A binder for this site on a WYL domain-containing protein from Flavobacterium has to satisfy two kinds of surface at once. A helix presents hydrophobic side chains interspersed with lysines, while the neighbouring strands and loops mix aromatic rings with polar groups. The chemical problem is to cover the nonpolar parts without leaving charges or hydrogen-bonding groups buried and unpaired.

Target sequence: MQIIKRAFEILPKKKKKIKLLYFNHVPDADSNDTIIIRYRFTNAIYYTLDGKDTFETRHVIMRPDSERKLLLTVHGFMRKSKYAITAMPNDVYITKLIGD

Starting minibinder, 87 residues: MSKEEFRKLIRKLAGEIIRRMIPELSDKEIKAMVNDIMRYIKDYSPEELREYFEVFIDVGKVILSPEKYRKAKEEALKVLKEFLESQ

Structure prediction before any mutation:
């Protein structure tokens, strides 16, 4: 209910450009095989992470053996921004993709 | 048409779209949501209403399963199109 109400209430306010506020990662205290990633954007309504639509800004991902890239699409009001989340065994970072 | 008549049509449009995108809401909850959004959109132009409700419909894909969303989107877009054509 709160997620639905929030999406509804913030739509008129989301006309401005999407901007990354922070991105970080932490070890998952519950599993050595997983990493927790977190992010926040201004003016975002919802996200598509690796093809899955979500309101969530916290995700548990499998720690990769080598490099793995996840596509993050940030959906705003009539706007989209695309990012690559690059996960490595000991680091995860985010890069804005040009073109869209 | 008067501003008041147009606003009544906007209320009806909003209720129809909300009902289709968020089917678990009661009639009371839909009324409350319509009242809330009218404070922001009551003076929108038809083009601004189109933009607002298209984004609202798009958000429905996060709420509904893919199969339910396909049907709800089609119905909501039809309601929106009919509203815009009457203007």

All structures and binding effects described here are computed, not measured. Each variant is compared with the parent sequence, the best design up to that point. Residues belong to the binder unless marked as the target's.

## Met33Phe + Tyr40Met

In helix 2, Met33 grazes target Phe8 and Tyr40 rests against target Pro12. Predicted affinity decreases with the two substitutions. The variant has no reliable modelled pose, and the effect of adding one ring cannot be separated from that of removing the other.

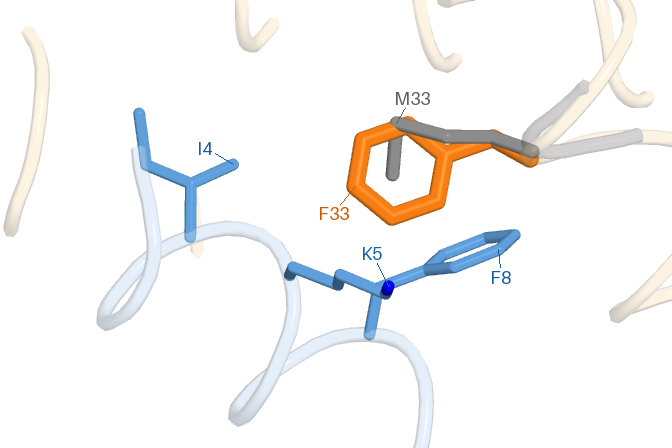
Met33Phe is overlaid on the parent's pose near target Ile4, Lys5 and Phe8, with the old side chain gray, the new one orange and target residues blue. The close-ups each come from a single predicted structure, whose polar contacts are dashed; the description keeps to bonds found in a majority of the models.

## Met33Tyr + Ile37Ser

Both original residues meet target Phe8, Ile37 more substantially than Met33. This variant ranks worse and cannot be placed with confidence. A small, polar serine may cover the target ring poorly, although the bulky tyrosine could also be responsible.

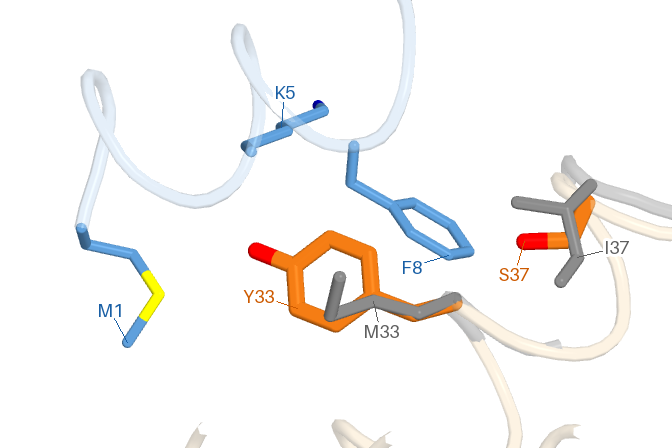
Met33Tyr + Ile37Ser is overlaid on the parent's pose beside target Met1, Lys5 and Phe8.

## Ile18Leu

Ile18, in helix 1, has no consistent contact with the target. Exchanging it for its isomer leaves predicted affinity essentially unchanged, and the parent sequence is kept. Leucine likewise finds no steady partner, which may explain the indifference.

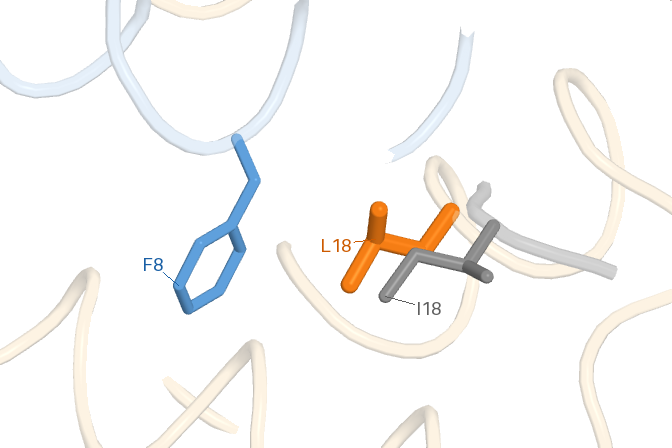
Ile18Leu is shown with target Phe8.

## Glu51Arg + Lys61Arg

In helix 3, Glu51 brushes target Phe77 and Met78, while Lys61 hydrogen-bonds to target Tyr46 and lies against both that residue and target Asp53. The pair is predicted to impair binding, and no dependable pose emerges. Reversing a negative charge may be unfavourable near the lysine-rich target helix, or arginine may fit poorly at position 61.

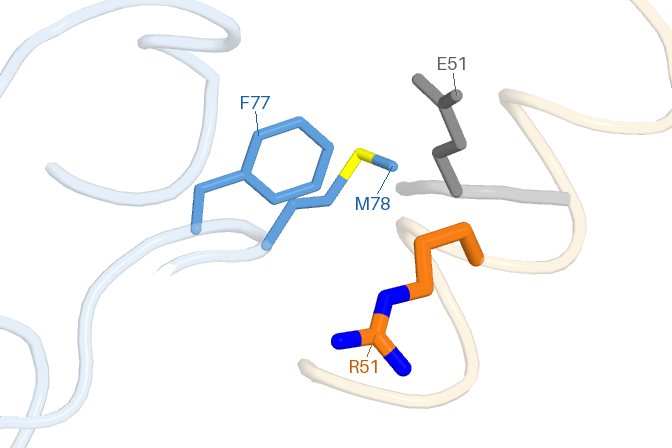
Glu51Arg is shown with target Phe77 and Met78.

## Tyr52Lys + Val62Leu

Tyr52 contacts target Leu11, and farther along helix 3, Val62 sits against target Tyr46, Asp53, Thr54 and Phe55. Predicted affinity decreases sharply, and the new contacts are uncertain. Placing a charge beside a hydrophobic residue and crowding the valine's site are both plausible causes.

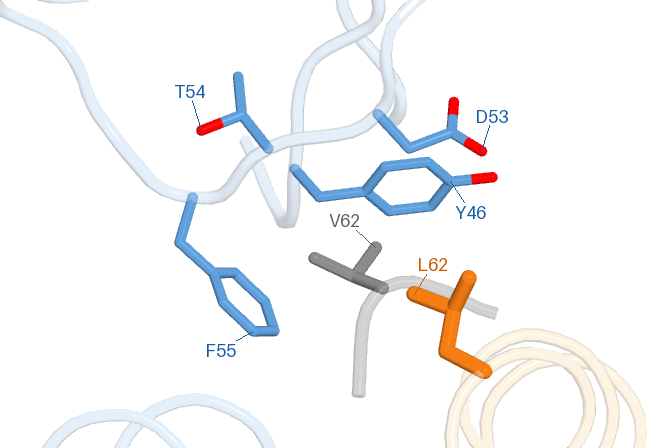
Val62Leu is overlaid on the parent's pose among target Tyr46, Asp53, Thr54 and Phe55.

## Val55Ile + Phe56His

Midway along helix 3, Val55 meets target Phe77 and Met78, whereas Phe56 has no steady target partner. The variant is inferior by the score and lacks a well-defined pose. Either the extra bulk of isoleucine or the polarity of histidine could disturb the local fit.

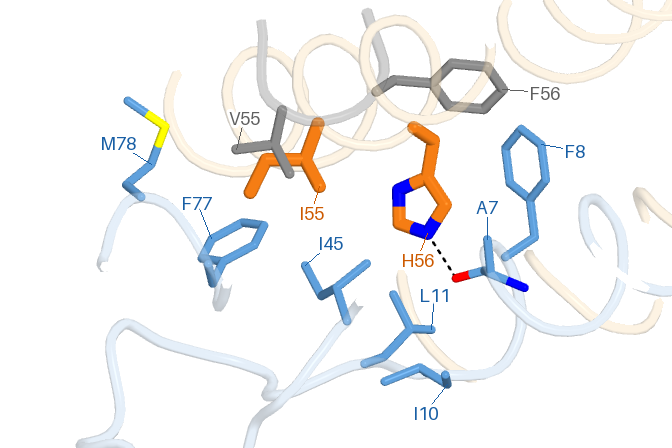
Val55Ile + Phe56His is shown with target Ala7, Phe8, Ile10, Leu11, Ile45, Phe77 and Met78.

## Val55Glu

This substitution changes only the valine facing target Phe77 and Met78. It ranks worse, with no trustworthy placement. A carboxylate is costly to strip of water, and these nonpolar neighbours probably offer little compensation.

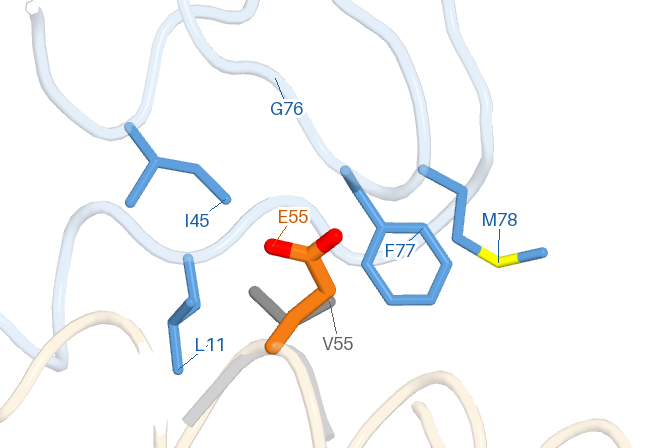
Val55Glu is shown with target Leu11, Ile45, Gly76, Phe77 and Met78.

## Glu29Phe + Lys61Val

Glu29 in helix 2 makes glancing contact with target Met1, and Lys61 reaches target Tyr46 and Asp53. The combination is predicted to impair binding severely, and its pose is unresolved. Valine lacks lysine's reach and hydrogen-bonding group, a likely cost, but the new phenylalanine may contribute too.

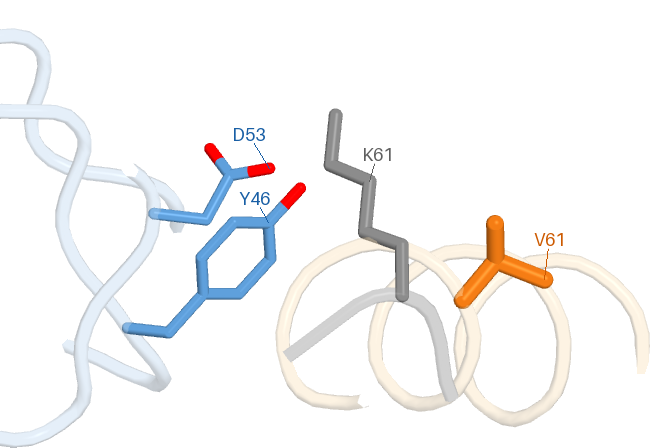
Lys61Val is overlaid on the parent's pose beside target Tyr46 and Asp53.

## Phe56Gln

Phe56, which lacks a consistent target contact in the parent sequence, is now replaced on its own. Predicted affinity decreases, and the variant cannot be positioned reliably. The contacts do not explain this; the ring may support hydrophobic packing that a polar amide cannot.

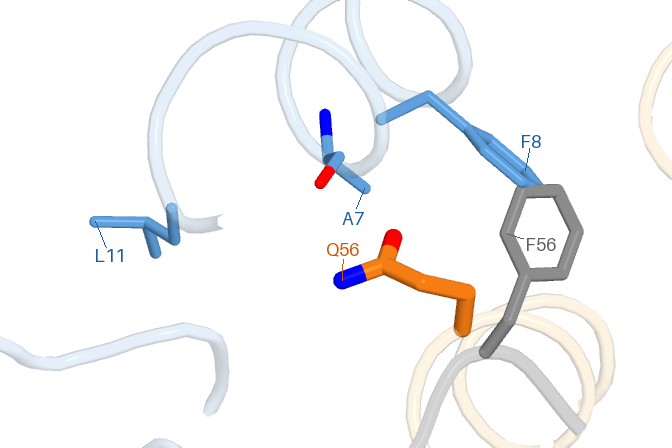
Phe56Gln is shown with target Ala7, Phe8 and Leu11.

## Glu24Pro + Asp58Val

Glu24 lies in a loop without a regular target partner, while Asp58 in helix 3 leans on target Tyr46 and hydrogen-bonds to it. The variant is inferior by the score, with uncertain geometry. A valine side chain cannot make that hydrogen bond, and proline might separately strain the loop.

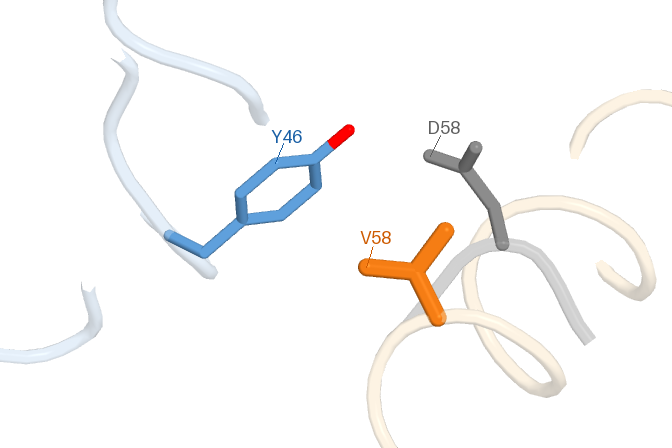
Asp58Val is shown with target Tyr46.

## Tyr52Ile

The tyrosine against target Leu11 becomes a branched aliphatic residue. This variant ranks far worse and yields no convincing pose. Hydrophobicity alone appears insufficient here, suggesting a role for the ring's shape, its reach or its hydroxyl group.

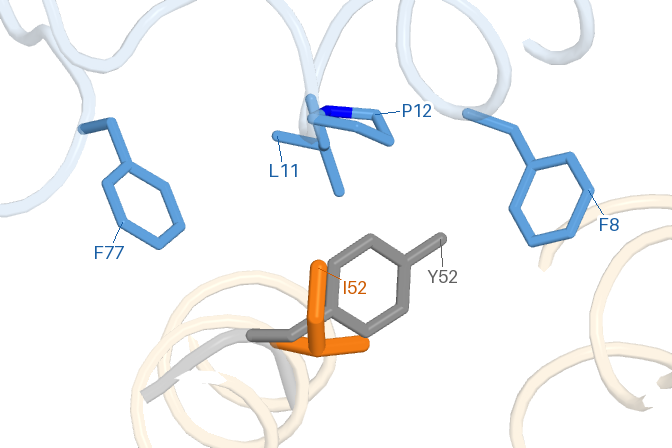
Tyr52Ile is overlaid on the parent's pose near target Phe8, Leu11, Pro12 and Phe77.

## Tyr52Arg + Phe56Tyr

Of these rings, one helical turn apart, only Tyr52 has a steady partner, target Leu11. Predicted affinity decreases greatly, and no new contacts can be assigned. Losing Tyr52 could be explanation enough, so the effect of a hydroxyl at position 56 remains unknown.

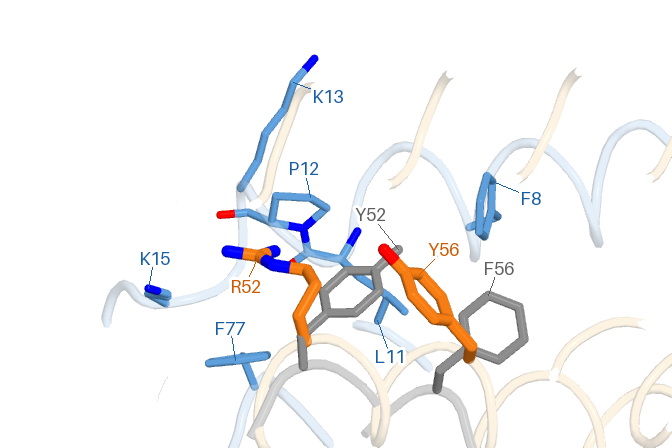
Tyr52Arg + Phe56Tyr is overlaid on the parent's pose near target Phe8, Leu11, Pro12, Lys13, Lys15 and Phe77.

## Glu51Gly + Tyr52Arg

Glu51 skims target Phe77 and Met78, next to the contact between Tyr52 and target Leu11. By the score the variant is far inferior, and its placement is doubtful. The result fits the other replacements of Tyr52, though glycine may also destabilize helix 3.

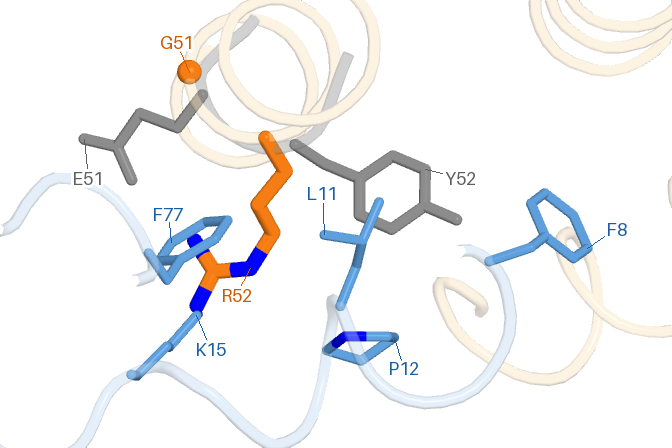
Glu51Gly + Tyr52Arg is overlaid on the parent's pose near target Phe8, Leu11, Pro12, Lys15 and Phe77.

## Gly60Val

Gly60 lies within helix 3 and makes no persistent target contact. With valine there, predicted affinity increases greatly, and the variant becomes the parent sequence. Val60 has no steady target contact either, but elsewhere Glu51 gains a salt bridge to target Lys15. The benefit is probably indirect: replacing a flexible glycine may stiffen the helix that carries most of the interface, or fill a gap in the binder's own packing.

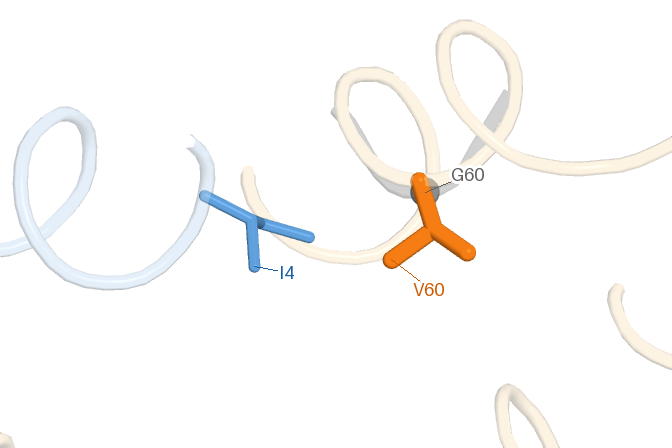
Gly60Val is shown with target Ile4.

## Tyr44Leu + Asp58Glu

The loop residue Tyr44 lightly touches target Pro12, and Asp58 hydrogen-bonds to target Tyr46. Together the substitutions are predicted to improve binding, and both are carried forward.

Leu44 settles against target Leu11, while Glu58 preserves the contact and hydrogen bond with target Tyr46. Tyr40 gains a contact with target Phe8 as Phe56 loses one. Glu48 and Glu51 form salt bridges to target Lys14, with Glu51 giving up target Lys15. Better nonpolar coverage and charge pairing may account for the gain, but neither substitution can be credited alone.

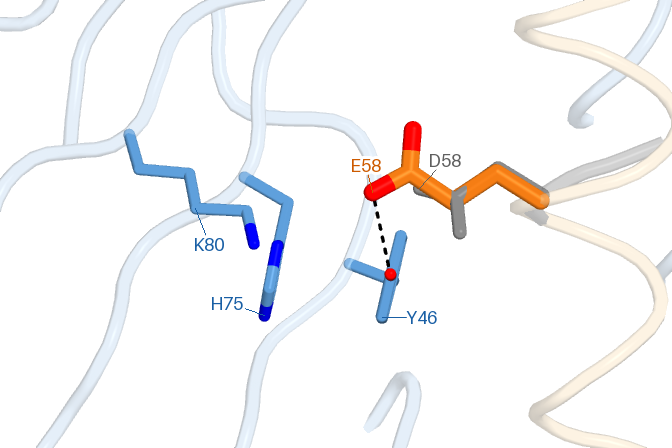
Asp58Glu is shown with target Tyr46, His75 and Lys80.

## Phe56Met

In the current parent sequence, Phe56 lies against target Ala7 and Ile10. The methionine variant ranks far worse and is dropped. It has no reliable pose, but taken with the glutamine result, it suggests that a flexible chain, even a nonpolar one, cannot stand in for the broad, rigid ring.

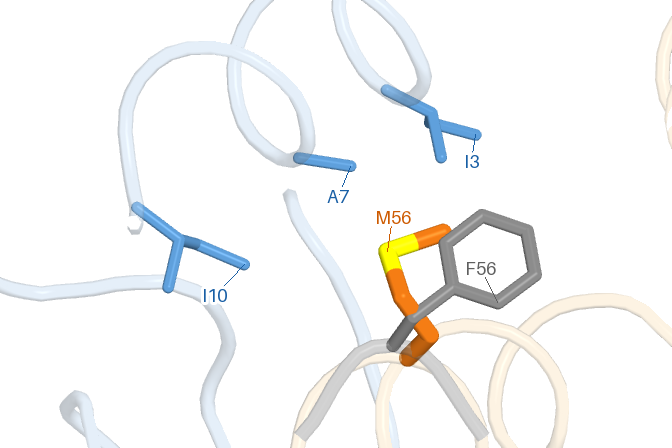
Phe56Met is shown with target Ile3, Ala7 and Ile10.

## Ile22Leu + Leu49Ile

Ile22 contacts target Ile3 from a loop, while Leu49 in helix 3 has no consistent target partner. The variant is superior by the score, and both substitutions are kept.

Neither new residue touches the target steadily, but the pose shifts. Ile37 gains contact with target Ile4, and Tyr40 with target Ile4 and Lys5. Asp36 leaves target Phe8, Leu44 leaves target Leu11, and Glu48 loses its salt bridge to target Lys14. Altered internal packing may seat helix 2 more favourably, though the share of each substitution is unknown.

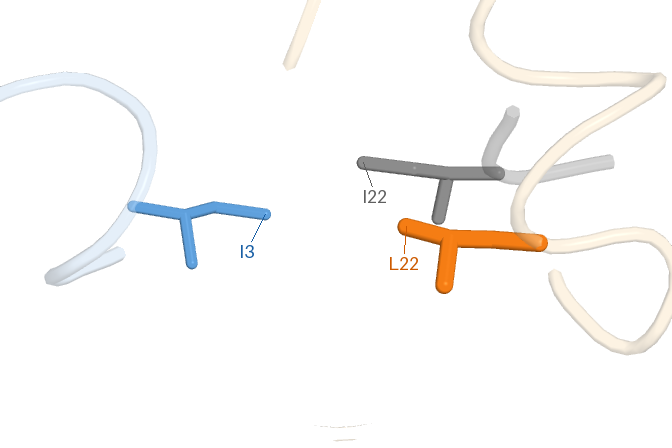
Ile22Leu is shown with target Ile3.

## The design and the site

The best design overall carries Ile22Leu + Tyr44Leu + Leu49Ile + Asp58Glu + Gly60Val. It ranks far better than the start, and its interface is predicted with confidence.

Final sequence: MSKEEFRKLIRKLAGEIIRRMLPELSDKEIKAMVNDIMRYIKDLSPEEIREYFEVFIEVVKVILSPEKYRKAKEEALKVLKEFLESQ

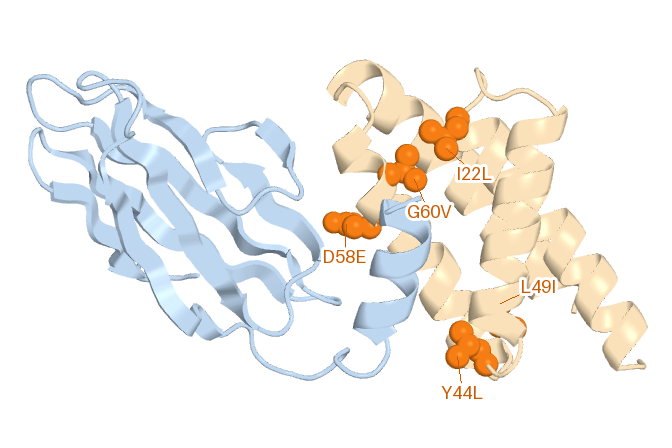
The whole final complex shows the target in pale blue and the binder in pale orange, with side chains that differ from the start as orange spheres.

The predictions favor an interface carried by helix 3, with a nonpolar centre. Tyrosine is preferred at position 52, where it contacts target Ala7, Phe8 and Leu11 in the final model and hydrogen-bonds to the backbone of target Ile4. Phenylalanine suits position 56, now against target Ile3 and Ile4. Compact hydrophobic residues complete this face, with Val55 at target Ala7, Ile10 and Phe77, and Val59 and Val62 around target Phe55. Alongside, Met33, Ile37, Tyr40 and Leu44 together cover target Ile4 and Phe8.

Around that centre, the favored design matches polar groups: Glu51 with target Lys14, Glu58 with target Tyr46, and Lys61 with target Asp53. These preferences are less certain, because those positions change only in paired substitutions. Valine is strongly favored over glycine at position 60, a reminder that residues without a steady target contact can matter.

The predictions argue most directly against replacing the rings at positions 52 and 56 with nonaromatic chains, and against an acid at position 55. More tentatively, they disfavor a small polar residue at 37 and the loss of hydrogen-bonding side chains at 58 and 61.